Student: The target is glutathione transferase from Acrobeloides nanus, with this sequence: MILGLAGQDDFESAYLDSIADAQKDFYLEVEPYYCACGYGEGDKEKFHKDLFTPAAKRHLPIIEKMLKQSGYGFYAPGGLSWVDFFMAEQTHTFSGFDPETYKQYPEILKHKERVYNLPQLKDYIKSRKQTPT
The starting antibody, each chain (H: heavy, L: light) numbered sequentially from its own first residue: VH: QVQLQESGPGLVEPSGTLSLTCAVSGGSSDDIKYMTWVRQTPGTGLEWIGEIVGDILELYNPSLKSRVTISVDKSKNQFSLKLSSVIAADTAAYYCARINLLHFSFDYWGQGTLVTVSS VL: DIQMTQSPSSLSASVGDRVSITCRASQNIHNFLNWYQQKPGKAPKLLINAASTLESGVPSRVSGSGSGTDFTLTISSLQSEDFATYYCQQGFGTTTTFGQGTKVEIK
Structures and rankings alike are a prediction model's view of the interface, and nothing here is a laboratory measurement. The first mutant is H:L57W + L:F32S. How does it compare with the starting design?

Tutor: It ranks far worse, so the starting design remains the incumbent. H:Leu57, in CDR-H2, packs against the target's Pro106 and Leu109. L:Phe32, in CDR-L1, lies against the target's Tyr72. With both mutations in place, the model can no longer settle on how the antibody sits, so there are no new contacts to read. Serine gives up the aromatic surface facing Tyr72, and tryptophan may be too big for the leucine's place, but the pair can't be separated.

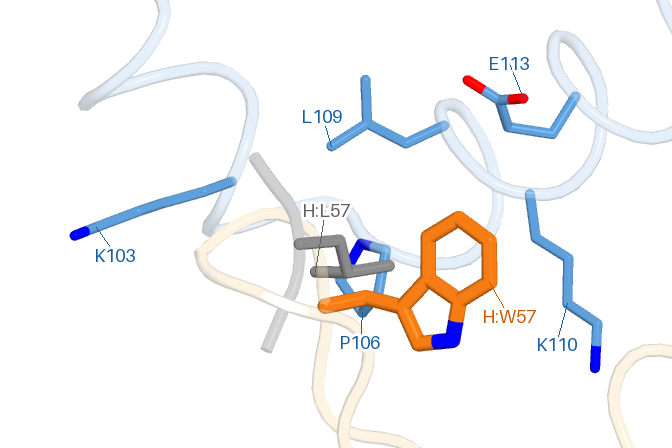
H:L57W near target residues Pro106, Leu109 and Lys110, with the old side chain in gray, the new one in orange and the target in blue. Here and below, any dashes link polar atoms that lie close in one sampled model; the text follows the consensus of the predictions, so the two can differ.

Student: Next is a single mutation in CDR-H3, H:L101Y. What happens?

Tutor: The complex is predicted to be strongly destabilized, and the incumbent stays. H:Leu101 packs on the target's Glu113, Arg114 and Asn117, while its backbone hydrogen-bonds to Arg114. Once tyrosine is there, the predicted placement loses its certainty. This mutation is alone, so the loss belongs to it. A likely reason is size: the ring is bulkier than leucine and may not fit.

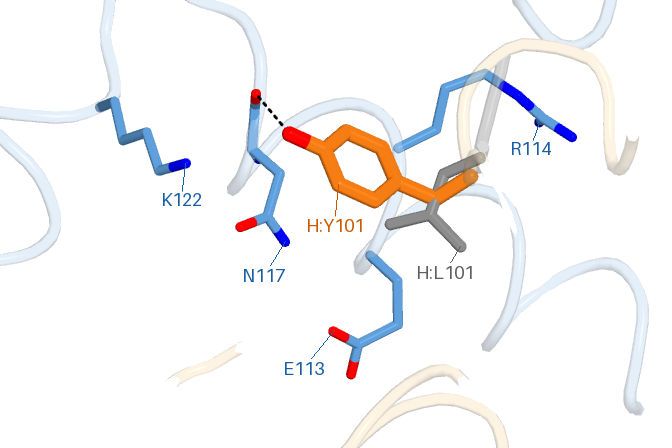
H:L101Y beside target residues Glu113, Arg114 and Asn117.

Student: How about H:G54T + H:L59Q, both in CDR-H2?

Tutor: This mutant also ranks far worse and is dropped. In the incumbent, H:Gly54 makes only slight contact with the target's Glu113, and H:Leu59 only grazes Pro106 and Lys110. The mutant yields no dependable arrangement. Contacts this light don't explain so large a loss. Glutamine does replace a greasy side chain with a polar one near a proline, but whether that matters more than the change at Gly54 is unknown.

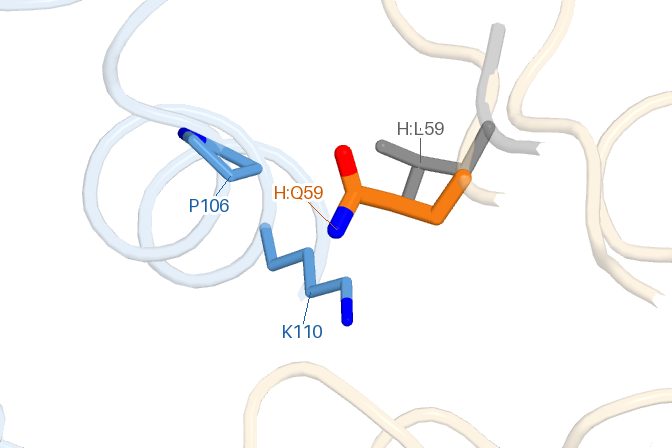
H:L59Q near target residues Pro106 and Lys110.

Student: Then H:D55R + L:F32N. An arginine near the target's Glu113 sounds plausible on charge. How does it fare?

Tutor: It is predicted to impair binding severely, so nothing changes in the incumbent. H:Asp55, in CDR-H2, has only a faint contact with Glu113, and L:Phe32 still rests on Tyr72. The model is again unsure where the antibody belongs, so the arginine's supposed attraction can't be checked. Asparagine, like serine before it, is small and polar where an aromatic ring had been. That may be part of the trouble, though both tests carried a second mutation.

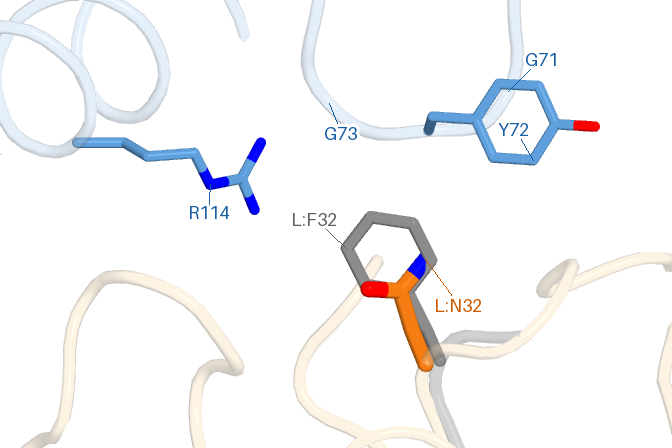
L:F32N with target residues Gly71, Tyr72, Gly73 and Arg114.

Student: And H:E51F + L:T94Q?

Tutor: The mutant ranks worse, though not drastically, and the incumbent holds. H:Glu51, in CDR-H2, sits at the edge of the target's Lys110, and phenylalanine touches it just as lightly. L:Thr94, in CDR-L3, packs on Pro106, as does glutamine. The shifts are elsewhere: H:Leu102 trades Arg114 for Phe74, L:Asn31 leaves Tyr72, and H:Ile56 picks up Ser95. One plausible cost is that phenylalanine removes a negative charge close to a lysine.

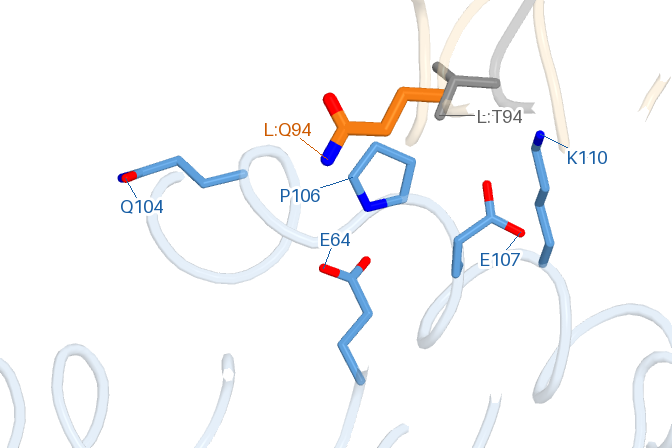
L:T94Q near target residues Pro106, Glu107 and Lys110.

Student: What does H:H103Y + L:F32W do?

Tutor: It is predicted to improve binding, and both mutations are carried forward in a new incumbent. H:His103, in CDR-H3, has no lasting contact with the target, and neither does its tyrosine replacement. L:Trp32 keeps the packing on Tyr72, extends it to Gly73, and hydrogen-bonds through its side chain to the backbone of Gly71. H:Leu57 also reaches Lys110, and L:Thr94 gains a hydrogen bond to Glu107. In exchange, L:Asn31 loses Tyr72 and the backbone of L:Gly93 loses its hydrogen bond to Lys110. The new contacts center on the large, aromatic tryptophan, but no mutant tests it without H:Tyr103.

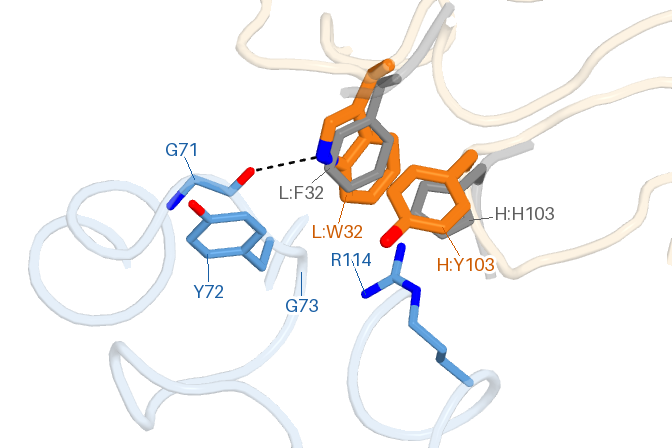
L:F32W and H:H103Y, with target residues Gly71, Tyr72, Gly73 and Arg114.

Student: From that incumbent, what about H:L59F + H:F104G?

Tutor: The result is a far worse ranking, and the mutant is discarded. H:Phe59 keeps the leucine's packing on Pro106 and adds Lys110. H:Phe104, in CDR-H3, had packed on Lys110, and glycine, with no side chain to offer, has no steady contact. Two polar links vanish as well: the salt bridge from H:Glu51 to Lys110 and the hydrogen bond from L:Thr94 to Glu107. L:Trp32 gains Arg114. Losing the side chain at 104 is a reasonable suspect, but the two mutations were not tested apart.

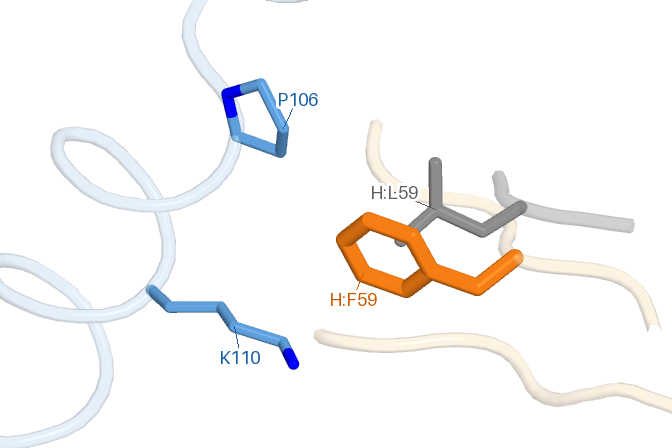
H:L59F near target residues Pro106 and Lys110.

Student: Now H:Y34K + H:E51D. Does a lysine facing Glu113 help?

Tutor: No, the mutant ranks worse and the incumbent stands. H:Tyr34, in CDR-H1, hydrogen-bonds to the target's Glu113 and Asn117 and packs on both. Lysine has the right charge for Glu113, yet it forms no stable contact. H:Asp51 keeps the negative charge but not the salt bridge to Lys110, perhaps because its side chain is shorter. H:Leu101 also loses Glu113 and its backbone hydrogen bond to Arg114, and H:Leu59 loses Pro106. Small gains by H:Ile56, H:Leu102 and L:Trp32 don't make up for it in the ranking.

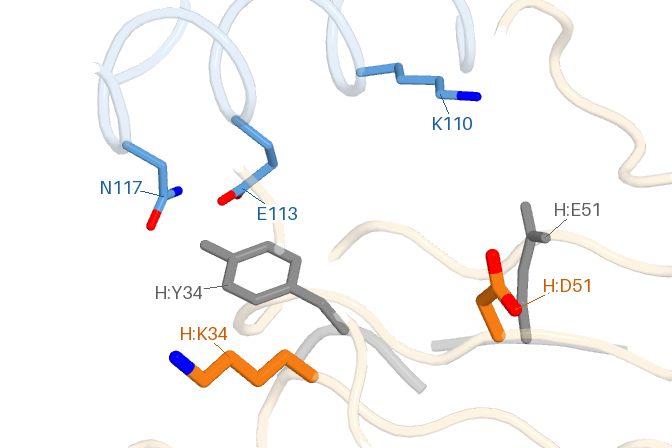
H:Y34K and H:E51D, with target residues Lys110, Glu113 and Asn117.

Student: Tyrosine returns at position 101 in H:G54Y + H:L101Y. Does the newer background tolerate it?

Tutor: Apparently not: the complex is predicted to be greatly destabilized, and the incumbent is unchanged. H:Gly54 barely meets Glu113, whereas H:Leu101 packs on Glu113, Arg114 and Asn117. The model finds no trustworthy placement for the mutant. H:L101Y failed in the same way by itself, so a tyrosine too bulky for that spot would fit both results. What H:G54Y adds can't be told.

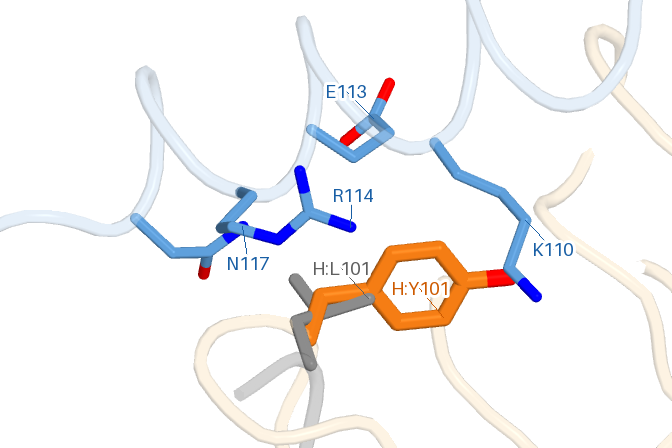
H:L101Y with target residues Lys110, Glu113, Arg114 and Asn117.

Student: H:I99L, at the start of CDR-H3, is a very conservative swap. What is its effect?

Tutor: A large one: it ranks far worse and is left behind. Neither isoleucine nor leucine has a lasting contact with the target here, so the change acts indirectly. H:Glu51 loses its salt bridge to Lys110, H:Tyr34 its packing on Asn117, and H:Ile56 its packing on Lys103. H:Phe104 and L:Trp32 pick up Arg114, and the backbone of L:Gly93 bonds to Lys110 again. Perhaps the isoleucine's shape supports the loop from within, but the contacts don't establish that.

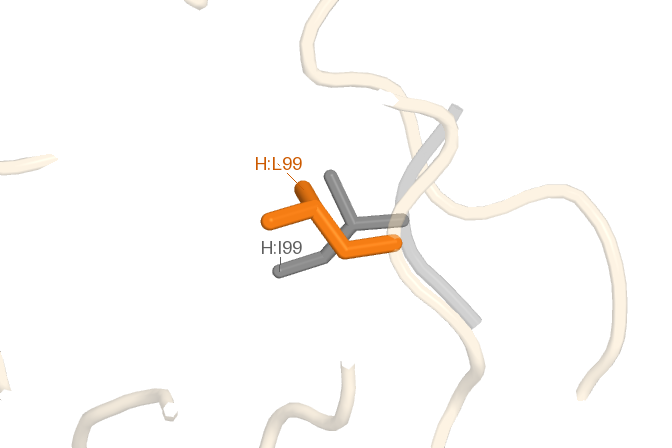
H:I99L, with no target residue close enough to be drawn.

Student: What of H:I56E + L:F92Y?

Tutor: It is predicted to impair binding, so the incumbent remains. H:Ile56, in CDR-H2, packs on the target's Pro99, Lys103 and Leu109. Glutamate keeps only Leu109 of these. It gains a hydrogen bond to Ser95 and a salt bridge to Lys112, but also lies near Glu113, which carries the same charge. L:Phe92, in CDR-L3, packs on Gly71, while tyrosine's side chain hydrogen-bonds to the backbone of Lys68 instead. Lost greasy packing and repulsion from Glu113 could outweigh the new polar contacts, though L:F92Y may share the blame.

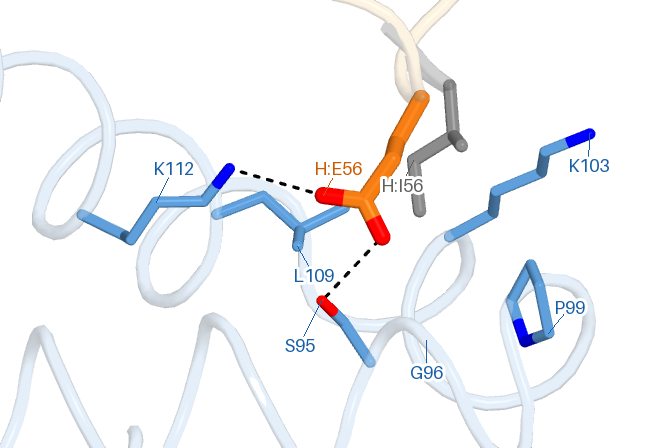
H:I56E among target residues Ser95, Pro99, Lys103, Leu109 and Lys112.

Student: L:F92Y appears again, this time in H:L101I + L:F92Y. What is the outcome?

Tutor: This mutant ranks better, and its two mutations join the incumbent. H:Ile101 retains the leucine's packing on Glu113, Arg114 and Asn117, although the backbone hydrogen bond to Arg114 is gone. L:Tyr92 makes only slight contact with Gly71 and Glu107. Around them, H:Leu102 gains Leu118, and L:His30 and L:Asn31 both settle on Tyr72. Isoleucine is greasy and similar in size to leucine, which may be why the position accepts it. The gain can't be assigned to either mutation, but L:F92Y is evidently compatible with an improved design.

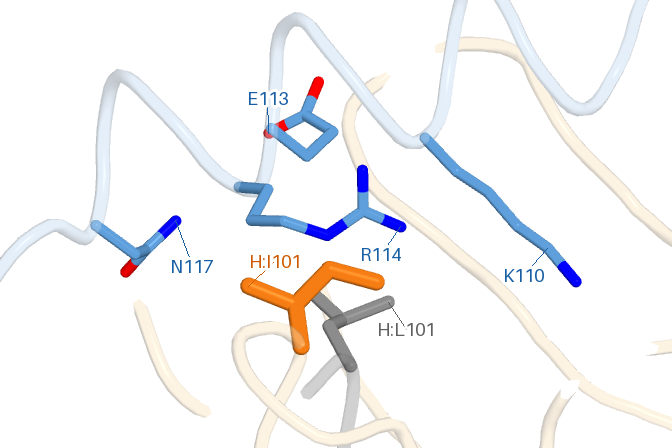
H:L101I with target residues Lys110, Glu113, Arg114 and Asn117.

Student: H:F104E puts a charge where there was an aromatic ring. Does that pay off?

Tutor: Yes, it is predicted to stabilize the complex, and the mutant becomes the incumbent. H:Phe104 packed on Lys110. Glutamate still does, and adds salt bridges to both Lys110 and Arg114. H:Val53 now packs on Lys110 too. As the only mutation, this one earns the credit, and the likely reason is simple: a negative side chain suits two positive neighbors.

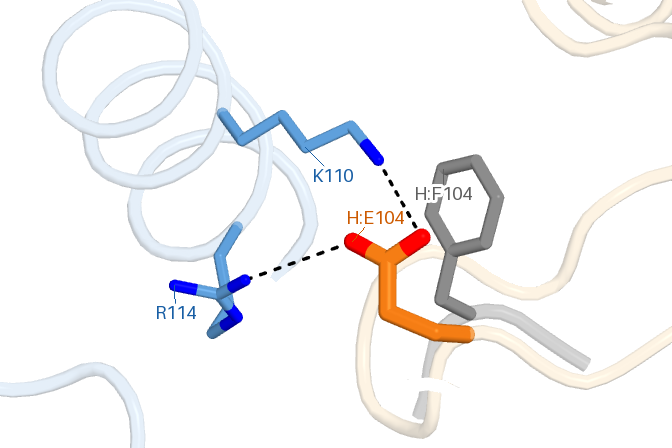
H:F104E beside target residues Lys110 and Arg114.

Student: By the same logic, would H:G54R pair with the target's Glu113?

Tutor: It does pair, yet the mutant ranks far worse and is rejected. H:Gly54 only skims Glu113, whereas arginine packs on it and forms a salt bridge. The arginine also sits near Lys112, a like charge. Meanwhile H:Val53 loses Lys110, H:Ile101 loses Arg114 and L:Trp32 loses Gly73, against gains at Asn117 and Arg114. The new bridge may come at the expense of neighboring contacts.

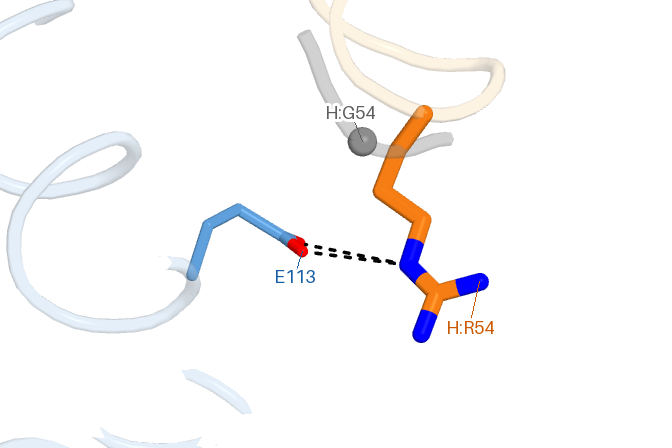
H:G54R with target residue Glu113.

Student: Is the smaller, uncharged H:G54N any easier to accommodate?

Tutor: It still ranks worse, though the drop is less severe than with arginine, and the incumbent stays. Asparagine hydrogen-bonds to Glu113 and packs on it. Again H:Val53 lets go of Lys110 and H:Ile101 of Arg114, while H:Ile56 loses Lys103. H:Leu57 gains Lys103 and H:Leu102 gains Asn117. Since both side chains win Glu113 and still lose ground, even a modest one at 54 seems to disturb its surroundings.

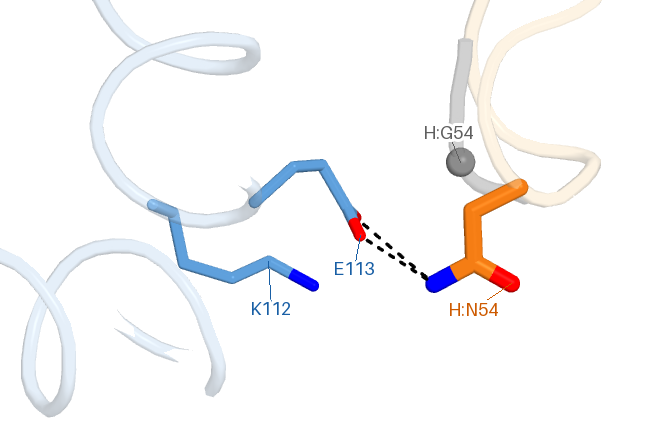
H:G54N near target residues Lys112 and Glu113.

Student: And H:Y34R + L:N31A?

Tutor: Binding is predicted to be impaired, and the incumbent is kept. H:Tyr34 gives up its hydrogen bonds and packing on Glu113 and Asn117, and arginine merely brushes Asn117. L:Asn31, in CDR-L1, packs on Tyr72, but alanine has no steady contact, and L:His30 loses Tyr72 as well. As with lysine, a positive charge at 34 fails to replace what tyrosine does, though each test included another mutation.

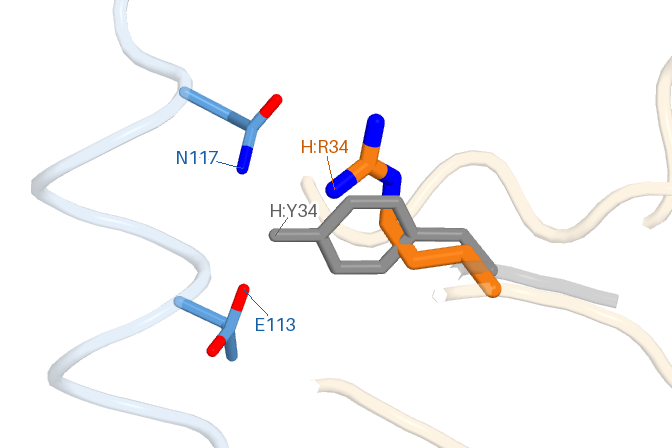
H:Y34R with target residues Glu113 and Asn117.

Student: Which design finishes on top?

Tutor: The one holding H:H103Y, L:F32W, H:L101I, L:F92Y and H:F104E. It ranks far better than the starting design, and its modelled interface is confident.
Final sequence: VH: QVQLQESGPGLVEPSGTLSLTCAVSGGSSDDIKYMTWVRQTPGTGLEWIGEIVGDILELYNPSLKSRVTISVDKSKNQFSLKLSSVIAADTAAYYCARINILYESFDYWGQGTLVTVSS VL: DIQMTQSPSSLSASVGDRVSITCRASQNIHNWLNWYQQKPGKAPKLLINAASTLESGVPSRVSGSGSGTDFTLTISSLQSEDFATYYCQQGYGTTTTFGQGTKVEIK

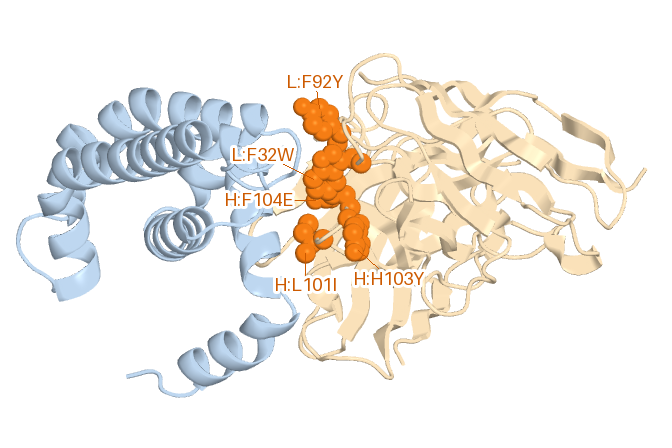
The whole final complex, target pale blue and binder pale orange, with the side chains that differ from the start as orange spheres.

Student: So what does this target want from a binder?

Tutor: The predictions favor a greasy heavy-chain core flanked by well-placed polar and charged groups. H:Ile56 and H:Leu57 cover the target's Pro99, Lys103, Pro106 and Leu109, with H:Leu59 on Pro106. Position 101 needs a compact greasy residue: leucine and isoleucine serve, while tyrosine fails twice.

Around Lys110 and Arg114, negative charge is favored. H:Glu104 has the clearest support, and H:Glu51 bridges Lys110, although its replacements were tested only in pairs. H:Tyr34 looks valuable for both bonding and packing at Glu113 and Asn117, and neither lysine nor arginine reproduced that.

On the light chain, a large aromatic at 32 appears best against Gly71, Tyr72 and Gly73. Tryptophan was in a better-ranked pair, and serine and asparagine in much worse ones. L:His30 and L:Asn31 add packing on Tyr72.

As for what to avoid, H:Gly54 is best left as glycine: asparagine and arginine each rank worse alone, even while gaining Glu113. H:Ile99 should stay too, despite having no steady target contact. A new bond is therefore no guarantee of a better design; what matters is whether the surrounding contacts survive it.